# Design review: a nanobody against an XdhC family protein

The starting design was a 122-residue nanobody (VHH) directed at an XdhC family protein, or possibly one domain of it, from unclassified Acidobacteriota. All complexes were computer models, and all binding outcomes were predicted from them, not measured.

Target: MPDLIDRELERCRRDGEAVALARIREGPRAGARLLVWPGGQALGDLGEPRLNQRVALYAEGLLVRGGTERKLFEVPGGEIAVETAVYRPEDAAGSARRDAPEDAAEAG

Starting nanobody, numbered sequentially rather than by an antibody scheme: QVQLVETGGGLVQAGGSLRLSCAASGNIFSILAMGWYRQAPGKQRELVAAIFSSGSTRYADSVQGRFTISRDNAKNAVYLQMNSLTPEDTAVYFCNADVRLSPDDLDIYEYWGQGTQVTVSS

This is the structural model for those sequences.
């Protein structure tokens, strides 16, 4: 079965929900992911609970701005680079009332 | 509450230099990372430079060798010396800090400044 993050990402795509995906590309925690919604709900684990909350707050800002950004977070033992990307699902054909009215583009 | 205030932006000719300053004020126990990001019109905000509590620094490739980040822990301040400026450096520059607010609170909070405009003319 696909893991929970993959299933939720696909559901967000189908339902037209904007979501941010944070991931670690390098180092001991490479492959760790966190999904973040507008309003700050999150799913996943970057390997440190304080990192999850910090990245979620950062990702809420990116959900407004849009795009993909890389931020370095200081943690015990060094720094972790986290790449965060906003996914804006395409409008679903034939589901006009179900399409999100906002693009994933940031307002600020 | 914590505020970050950037100063030092302005208009400068290509090849010139500017020094940006950012001071953090408010109820602060300690600051982990501080950094500078920039956003040009129509572009996404990108990392320029970061400095960590260890003293380690990191730079975007596009500014390596031209920009220098430093911090003054006594003043809760971070600085960006920008040399050999080109029009491609034109952007709003934002200060960012990861802050611990009190010795009794282990959480780390992220703050951004309002930004300071840097304009490099040819």
């Amino acid at each position: 079965m696909p893991d929970l993050i993959d299933r939720e990402l696909e559901r967000c795509r189908r339902d037209g929900e904007a979501v941010a995906l944070a991931r670690i590309r390098e180092g001991p925690r490479a492959g760790a992911r966190l999904l973040v919604w507008p309003g700050g709900q999150a799913l996943g684990d970057l390997g440190e609970p304080r990192l999850n909350q910090r990245v979620a707050l950062y990702a809420e800002g990116l959900l407004v701005r849009g795009g993909t950004e890389r931020k370095l977070f200081e943690v015990p033992g060094g720094e972790i680079a986290v790449e965060t990307a906003v996914y804006r699902p395409e409008d679903a054909a034939g589901s006009a009332r179900r399409d999100a009215p906002e693009d994933a583009a940031e307002a600020g | 509450q914590v505020q970050l205030v950037e100063t030092g932006g302005g208009l400068v000719q290509a090849g010139g230099s500017l020094r940006l300053s950012c001071a953090a004020s408010g109820n602060i126990f300690s600051i982990l990372a501080m950094g500078w990001y920039r956003q040009a019109p129509g572009k996404q905000r990108e990392l320029v430079a970061a400095i960590f509590s260890s003293g380690s620094t990191r730079y975007a490739d596009s500014v390596q060798g031209r920009f220098t980040i430093s911090r003054d822990n006594a003043k809760n301040a971070v600085y960006l010396q920008m040399n050999s400026l080109t029009p491609e450096d034109t952007a709003v520059y934002f200060c960012n800090a990861d802050v611990r607010l009190s010795p009794d609170d282990l959480d780390i909070y992220e703050y951004w400044g309002q930004g300071t405009q840097v304009t490099v003319s040819s």

The binder sat across a helix and neighbouring strands. Its CDR2 and framework Leu47 met target strand residues Leu72, Glu74 and Glu79. Its CDR3 reached target Arg50, Arg54 and Tyr58 on the helix and Lys71 on a strand. Binder Arg45 lay near the like charge of target Arg65.

## Round 1: L32F, R58F and D107N

Predicted binding for this triple mutant fell far below the starting design, and no reliable pose emerged. Binder Leu32 and Asp107 had only grazed target Glu74 and Gln53, respectively. Binder Arg58 had rested on target Leu72 and formed a salt bridge with Glu79, making it the likeliest culprit, though this round could not separate the mutations.

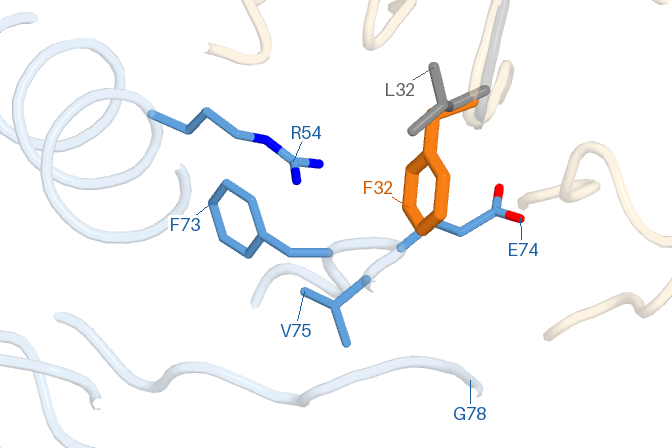
L32F overlaid on the earlier pose, with the old side chain gray, the new one orange, and target residues including Phe73 and Glu74 blue. Only one of the repeated predictions is pictured each time, with dashes for its possible hydrogen bonds; only those that persist from model to model count as bonds in the text.

## Round 2: F52N

The modelled interface after F52N was plausibly less stable, and the binder's placement became uncertain. Its Phe52, in CDR2, had lain against target Leu72, Glu74 and Glu79. A small, polar asparagine probably could not cover the leucine and glutamate carbons as the ring had.

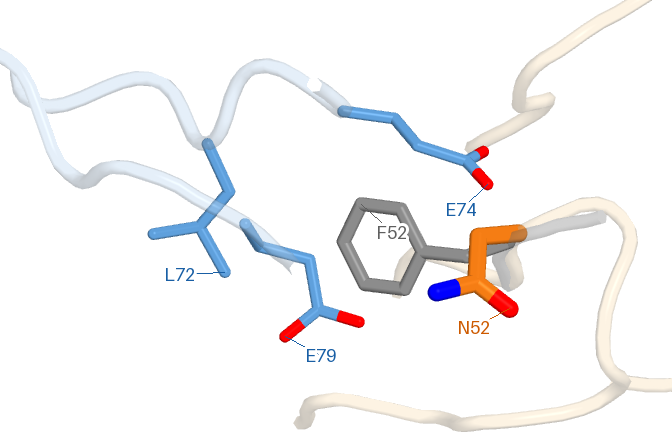
F52N overlaid on the earlier pose beside target Leu72, Glu74 and Glu79.

## Round 3: D98N

D98N performed far worse than the starting design in the predictions, with no dependable pose. Binder Asp98, in CDR3, had formed salt bridges with target Arg54 and Lys71. Asparagine has nearly the same shape but is neutral, which pointed to charge as the important feature.

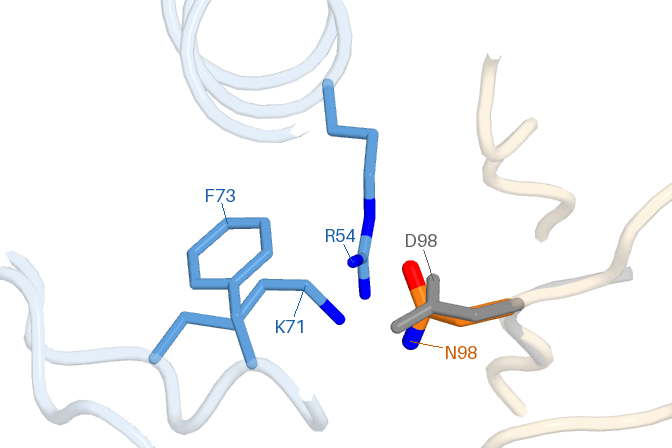
D98N overlaid on the earlier pose near target Arg54, Lys71 and Phe73.

## Round 4: E110F

E110F appeared to compromise predicted binding severely, leaving the pose unresolved. Binder Glu110, also in CDR3, had touched target Tyr58 and Lys71 and paired with the lysine's charge. A ring could in principle stack on tyrosine, but it was apparently a poor trade for an acid in this basic patch.

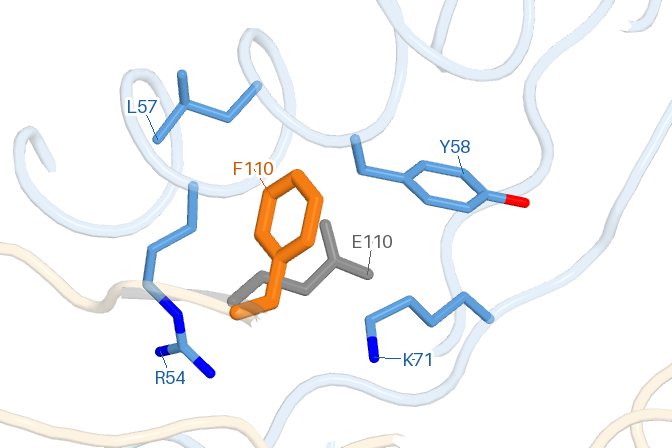
E110F overlaid on the earlier pose near target Arg54, Tyr58 and Lys71.

## Round 5: R58F

R58F alone gave a large loss in predicted binding and no credible placement. Phenylalanine might have covered target Leu72, but it could not reproduce binder Arg58's salt bridge to Glu79. This mutation was enough to account for a loss like that in round 1.

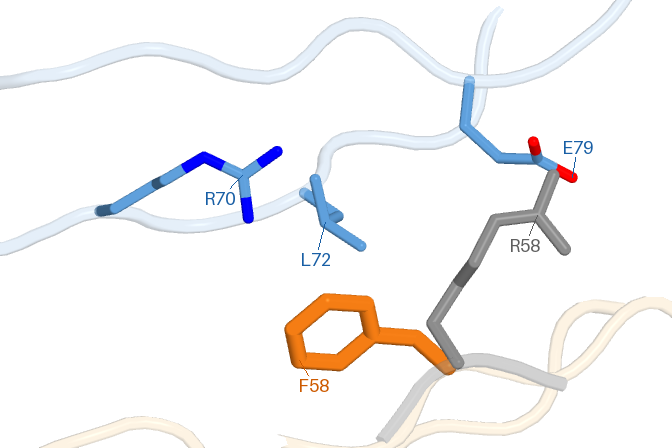
R58F overlaid on the earlier pose near target Arg70, Leu72 and Glu79.

## Round 6: L32R, D98E and E110L

With these mutations the modelled interface was plausibly far less stable, and no firm pose was found. Binder position 32 gained a positive charge near target Glu74, the acid at 98 grew longer, and position 110 lost its charge beside target Lys71. Since all came together, tolerance for glutamate at 98 remained unknown.

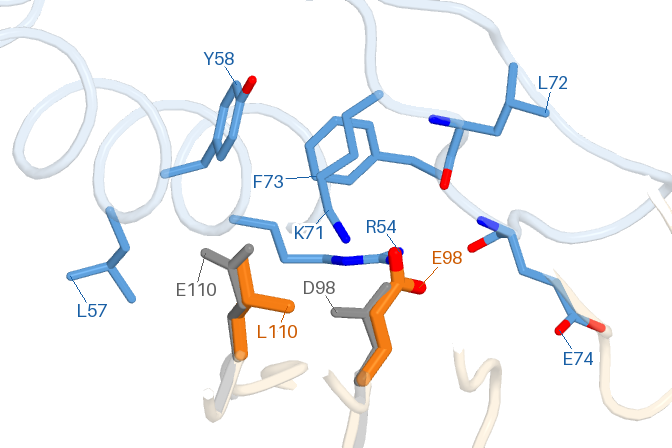
E110L and D98E overlaid on the earlier pose near target Arg54, Tyr58 and Lys71.

## Round 7: E110Y

E110Y was predicted to perform far worse than the starting design and could not be placed reliably. Tyrosine offered a hydroxyl that phenylalanine lacked, but a potential hydrogen bond seemed no substitute for a negative charge near target Lys71.

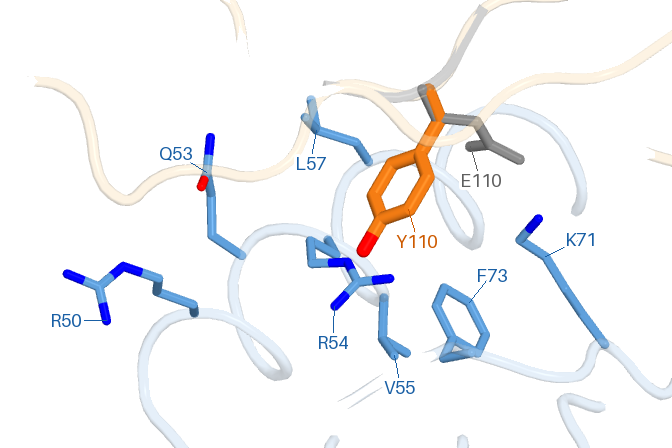
E110Y overlaid on the earlier pose near target Arg54, Leu57 and Lys71.

## Round 8: L32I, D98Y and Y109F

This combination appeared to weaken predicted binding sharply, and the pose was undetermined. L32I and Y109F were conservative changes at binder positions with little or no steady target contact. D98Y removed the acid bridging target Arg54 and Lys71, so it was the probable, though unproven, cause.

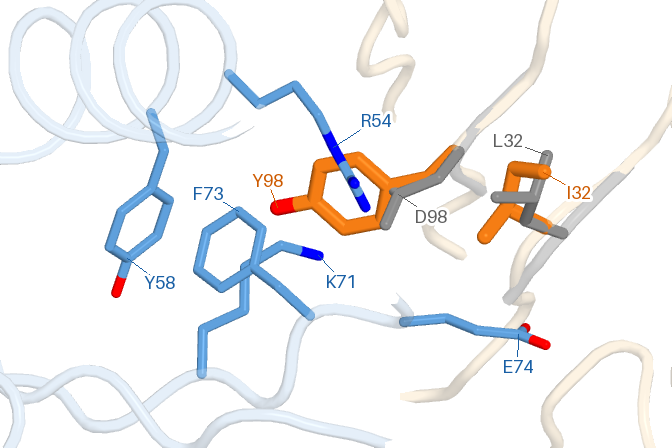
D98Y and L32I overlaid on the earlier pose near target Arg54, Lys71 and Glu74.

## Round 9: D98W

For D98W, computed binding showed a large loss, with no trustworthy pose. Tryptophan can lie against arginine and lysine, but that apparently did not replace salt bridges to target Arg54 and Lys71. Neutral residues both small and large had now fared badly here.

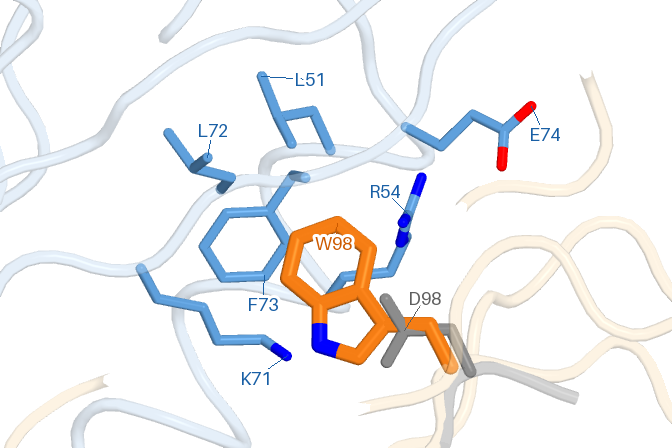
D98W overlaid on the earlier pose near target Arg54, Lys71 and Phe73.

## Round 10: L106W

The modelled interface after L106W was plausibly as stable as before, and the starting design was kept. Binder Leu106, in CDR3, had leaned on target Arg50, whereas tryptophan only brushed target Arg70 and Pro101 in a shifted pose. Binder Gln44 now met target Arg50, and binder Asp107 met Arg70, perhaps offsetting the lost contact.

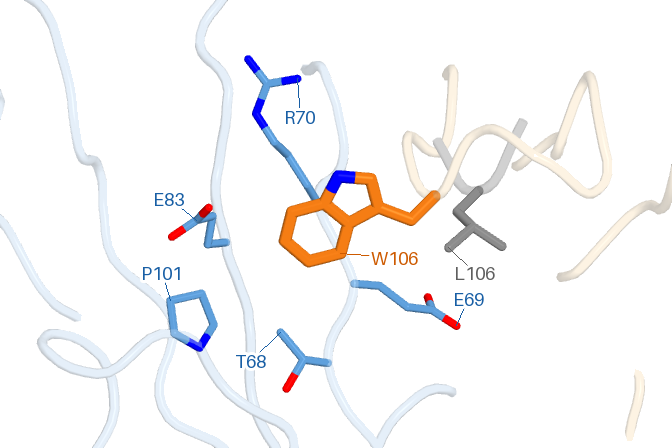
L106W, with the old binder overlaid on the new pose, near target Glu69, Arg70 and Pro101.

## Round 11: I28T

I28T outperformed the starting design in the predictions and was carried forward as the best design so far. Neither isoleucine nor threonine at this CDR1 position touched the target steadily, but the pose shifted. Binder Ala33 gained a backbone hydrogen bond to target Glu74, while binder Arg45 and Asp107 formed salt bridges with target Glu69 and Arg50, respectively. These could explain the gain, although the contacts did not show how threonine brought them about.

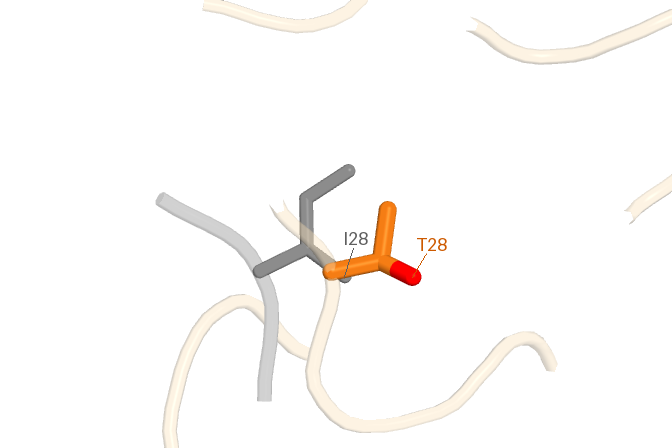
I28T, with no target residue close enough to be drawn.

## Round 12: F52W, R58I and I108V

These mutations appeared to cut predicted binding far below the best design so far, without a settled pose. They enlarged the binder's ring over target Leu72, removed the arginine paired with target Glu79, and shortened the side chain against target Arg54. Losing the arginine may have sufficed, so tryptophan at 52 could not be judged separately.

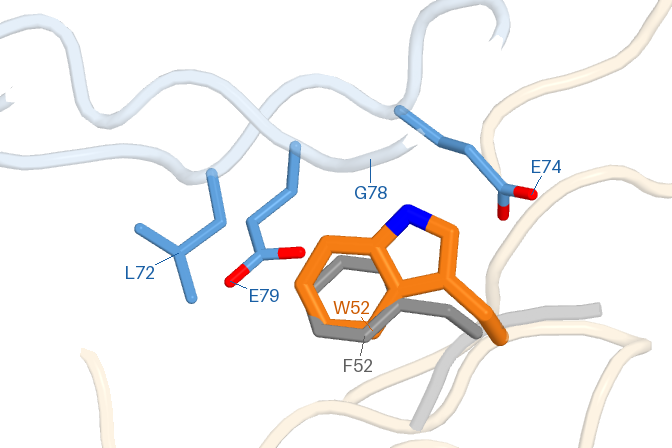
F52W overlaid on the earlier pose beside target Leu72, Glu74 and Glu79.

## Round 13: R58N, D98Y and E110Y

Predicted binding for this variant was a large loss against the best design so far, with no convincing pose. The binder gave up charges facing target Glu79, Arg54 and Lys71. Its Glu110 had by then lost its salt bridge but still touched target Tyr58 and Lys71. Neutralizing any of these positions alone had already been costly.

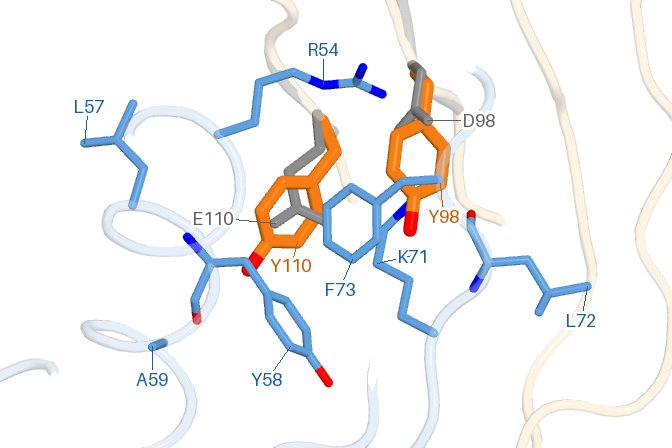
D98Y and E110Y overlaid on the earlier pose near target Arg54, Tyr58 and Lys71.

## Round 14: F52R

After F52R the modelled interface was plausibly far less stable, and its geometry was uncertain. Arginine might seem suited to target Glu74 and Glu79, yet binder Phe52 had also covered target Leu72. Together with F52N, this suggested that nonpolar packing mattered more here than polar pairing.

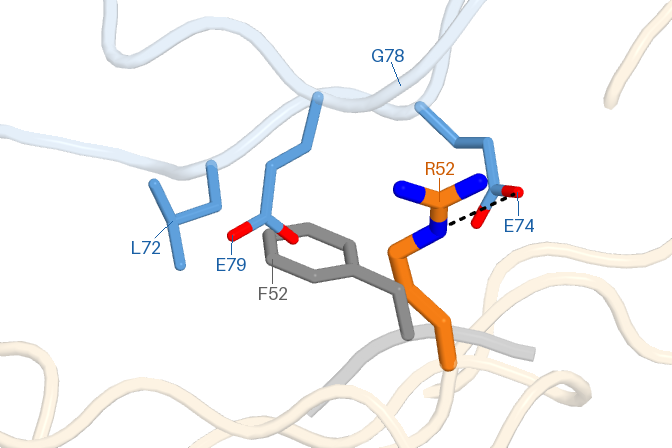
F52R beside target Leu72, Glu74 and Glu79.

## Round 15: F52S, R58H and I108D

This variant performed far worse in the predictions than the best design so far and had no reliable placement. Serine removed the binder's ring over target Leu72, and the shorter, mostly neutral histidine was unlikely to keep the salt bridge to target Glu79. Any benefit from aspartate near target Arg54 could not be distinguished.

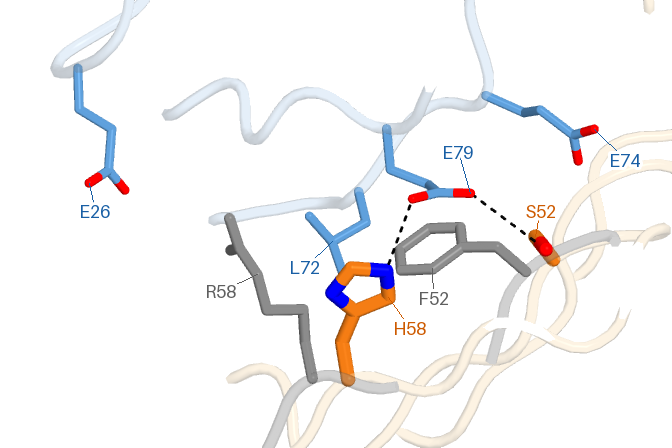
F52S and R58H overlaid on the earlier pose near target Glu26, Leu72, Glu74 and Glu79.

## Round 16: A33I

A33I appeared to boost predicted binding and joined I28T in the best design so far. Binder Ala33, in CDR1, had offered only its backbone hydrogen bond to target Glu74. Isoleucine kept that bond and added packing against target Leu72 and Glu74, probably filling space that alanine had left open.

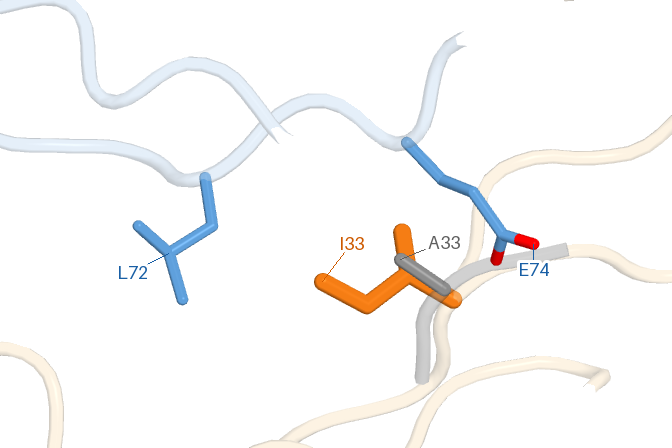
A33I beside target Leu72 and Glu74.

## Round 17: F29Y, L106P and E110D

Computed binding for this combination was a gain over the best design so far, and all three mutations were kept. Binder position 29 still had no steady target contact. Binder Pro106 stayed against target Arg50, and binder Asp110 preserved the negative charge and the contacts with target Tyr58 and Lys71. Binder Tyr109 newly reached target Leu57. Proline and the shorter acid may have reshaped CDR3, but no single mutation could be credited.

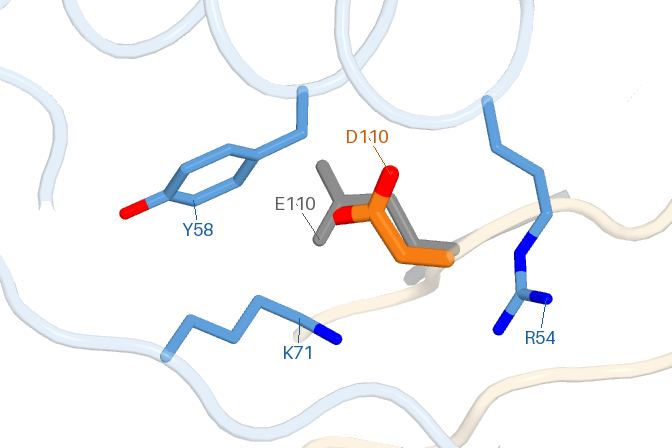
E110D near target Arg54, Tyr58 and Lys71.

## The resulting design

The best design overall carried I28T, F29Y, A33I, L106P and E110D. It was predicted to bind far better than the start, with a confidently modelled interface.

Final sequence: QVQLVETGGGLVQAGGSLRLSCAASGNTYSILIMGWYRQAPGKQRELVAAIFSSGSTRYADSVQGRFTISRDNAKNAVYLQMNSLTPEDTAVYFCNADVRLSPDDPDIYDYWGQGTQVTVSS

In this model, binder Arg58 paired with target Glu26 instead of Glu79, and binder Phe52 lay on Glu74 and Glu79 while Ile33 covered Leu72. The framework contributed too: binder Tyr37 and Trp112 flanked target Lys71, and binder Gln44 hydrogen-bonded to the backbone of target Thr68.

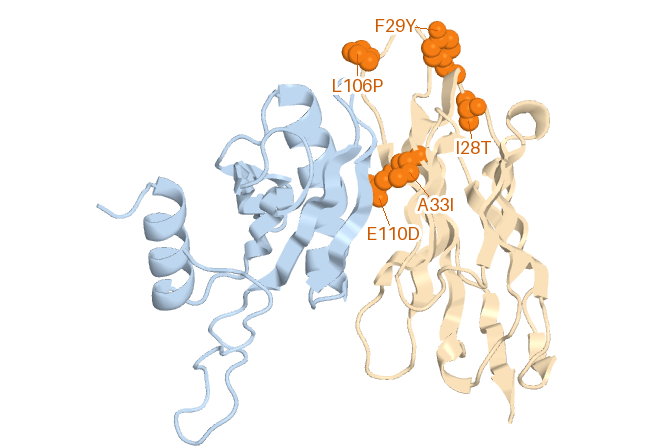
The final complex, with the target pale blue, the binder pale orange, and side chains that differ from the start as orange spheres.

## What the predictions favored

At the target's basic patch, Arg54 and Lys71, the predictions favored aspartate at binder position 98 and an acid at 110. Around target Leu72, Glu74 and Glu79, they favored nonpolar cover from binder Ile33 and Phe52, with Arg58 supplying both packing and a positive partner for a nearby glutamate.

The better models also kept hydrogen bonds from binder Ser53 to target Glu74 and from Asn96 to Lys71, and salt bridges from binder Arg45 to target Glu69 and from Asp107 to Arg50, though none was tested in isolation.

The changes to avoid were neutral residues at binder 98 or 110, loss of arginine at 58, and polar or charged replacements at 52. Aromatic rings did not make up for lost charge. Position 106 was more forgiving, and the predicted gains came from changes that left the central charges and Phe52 in place.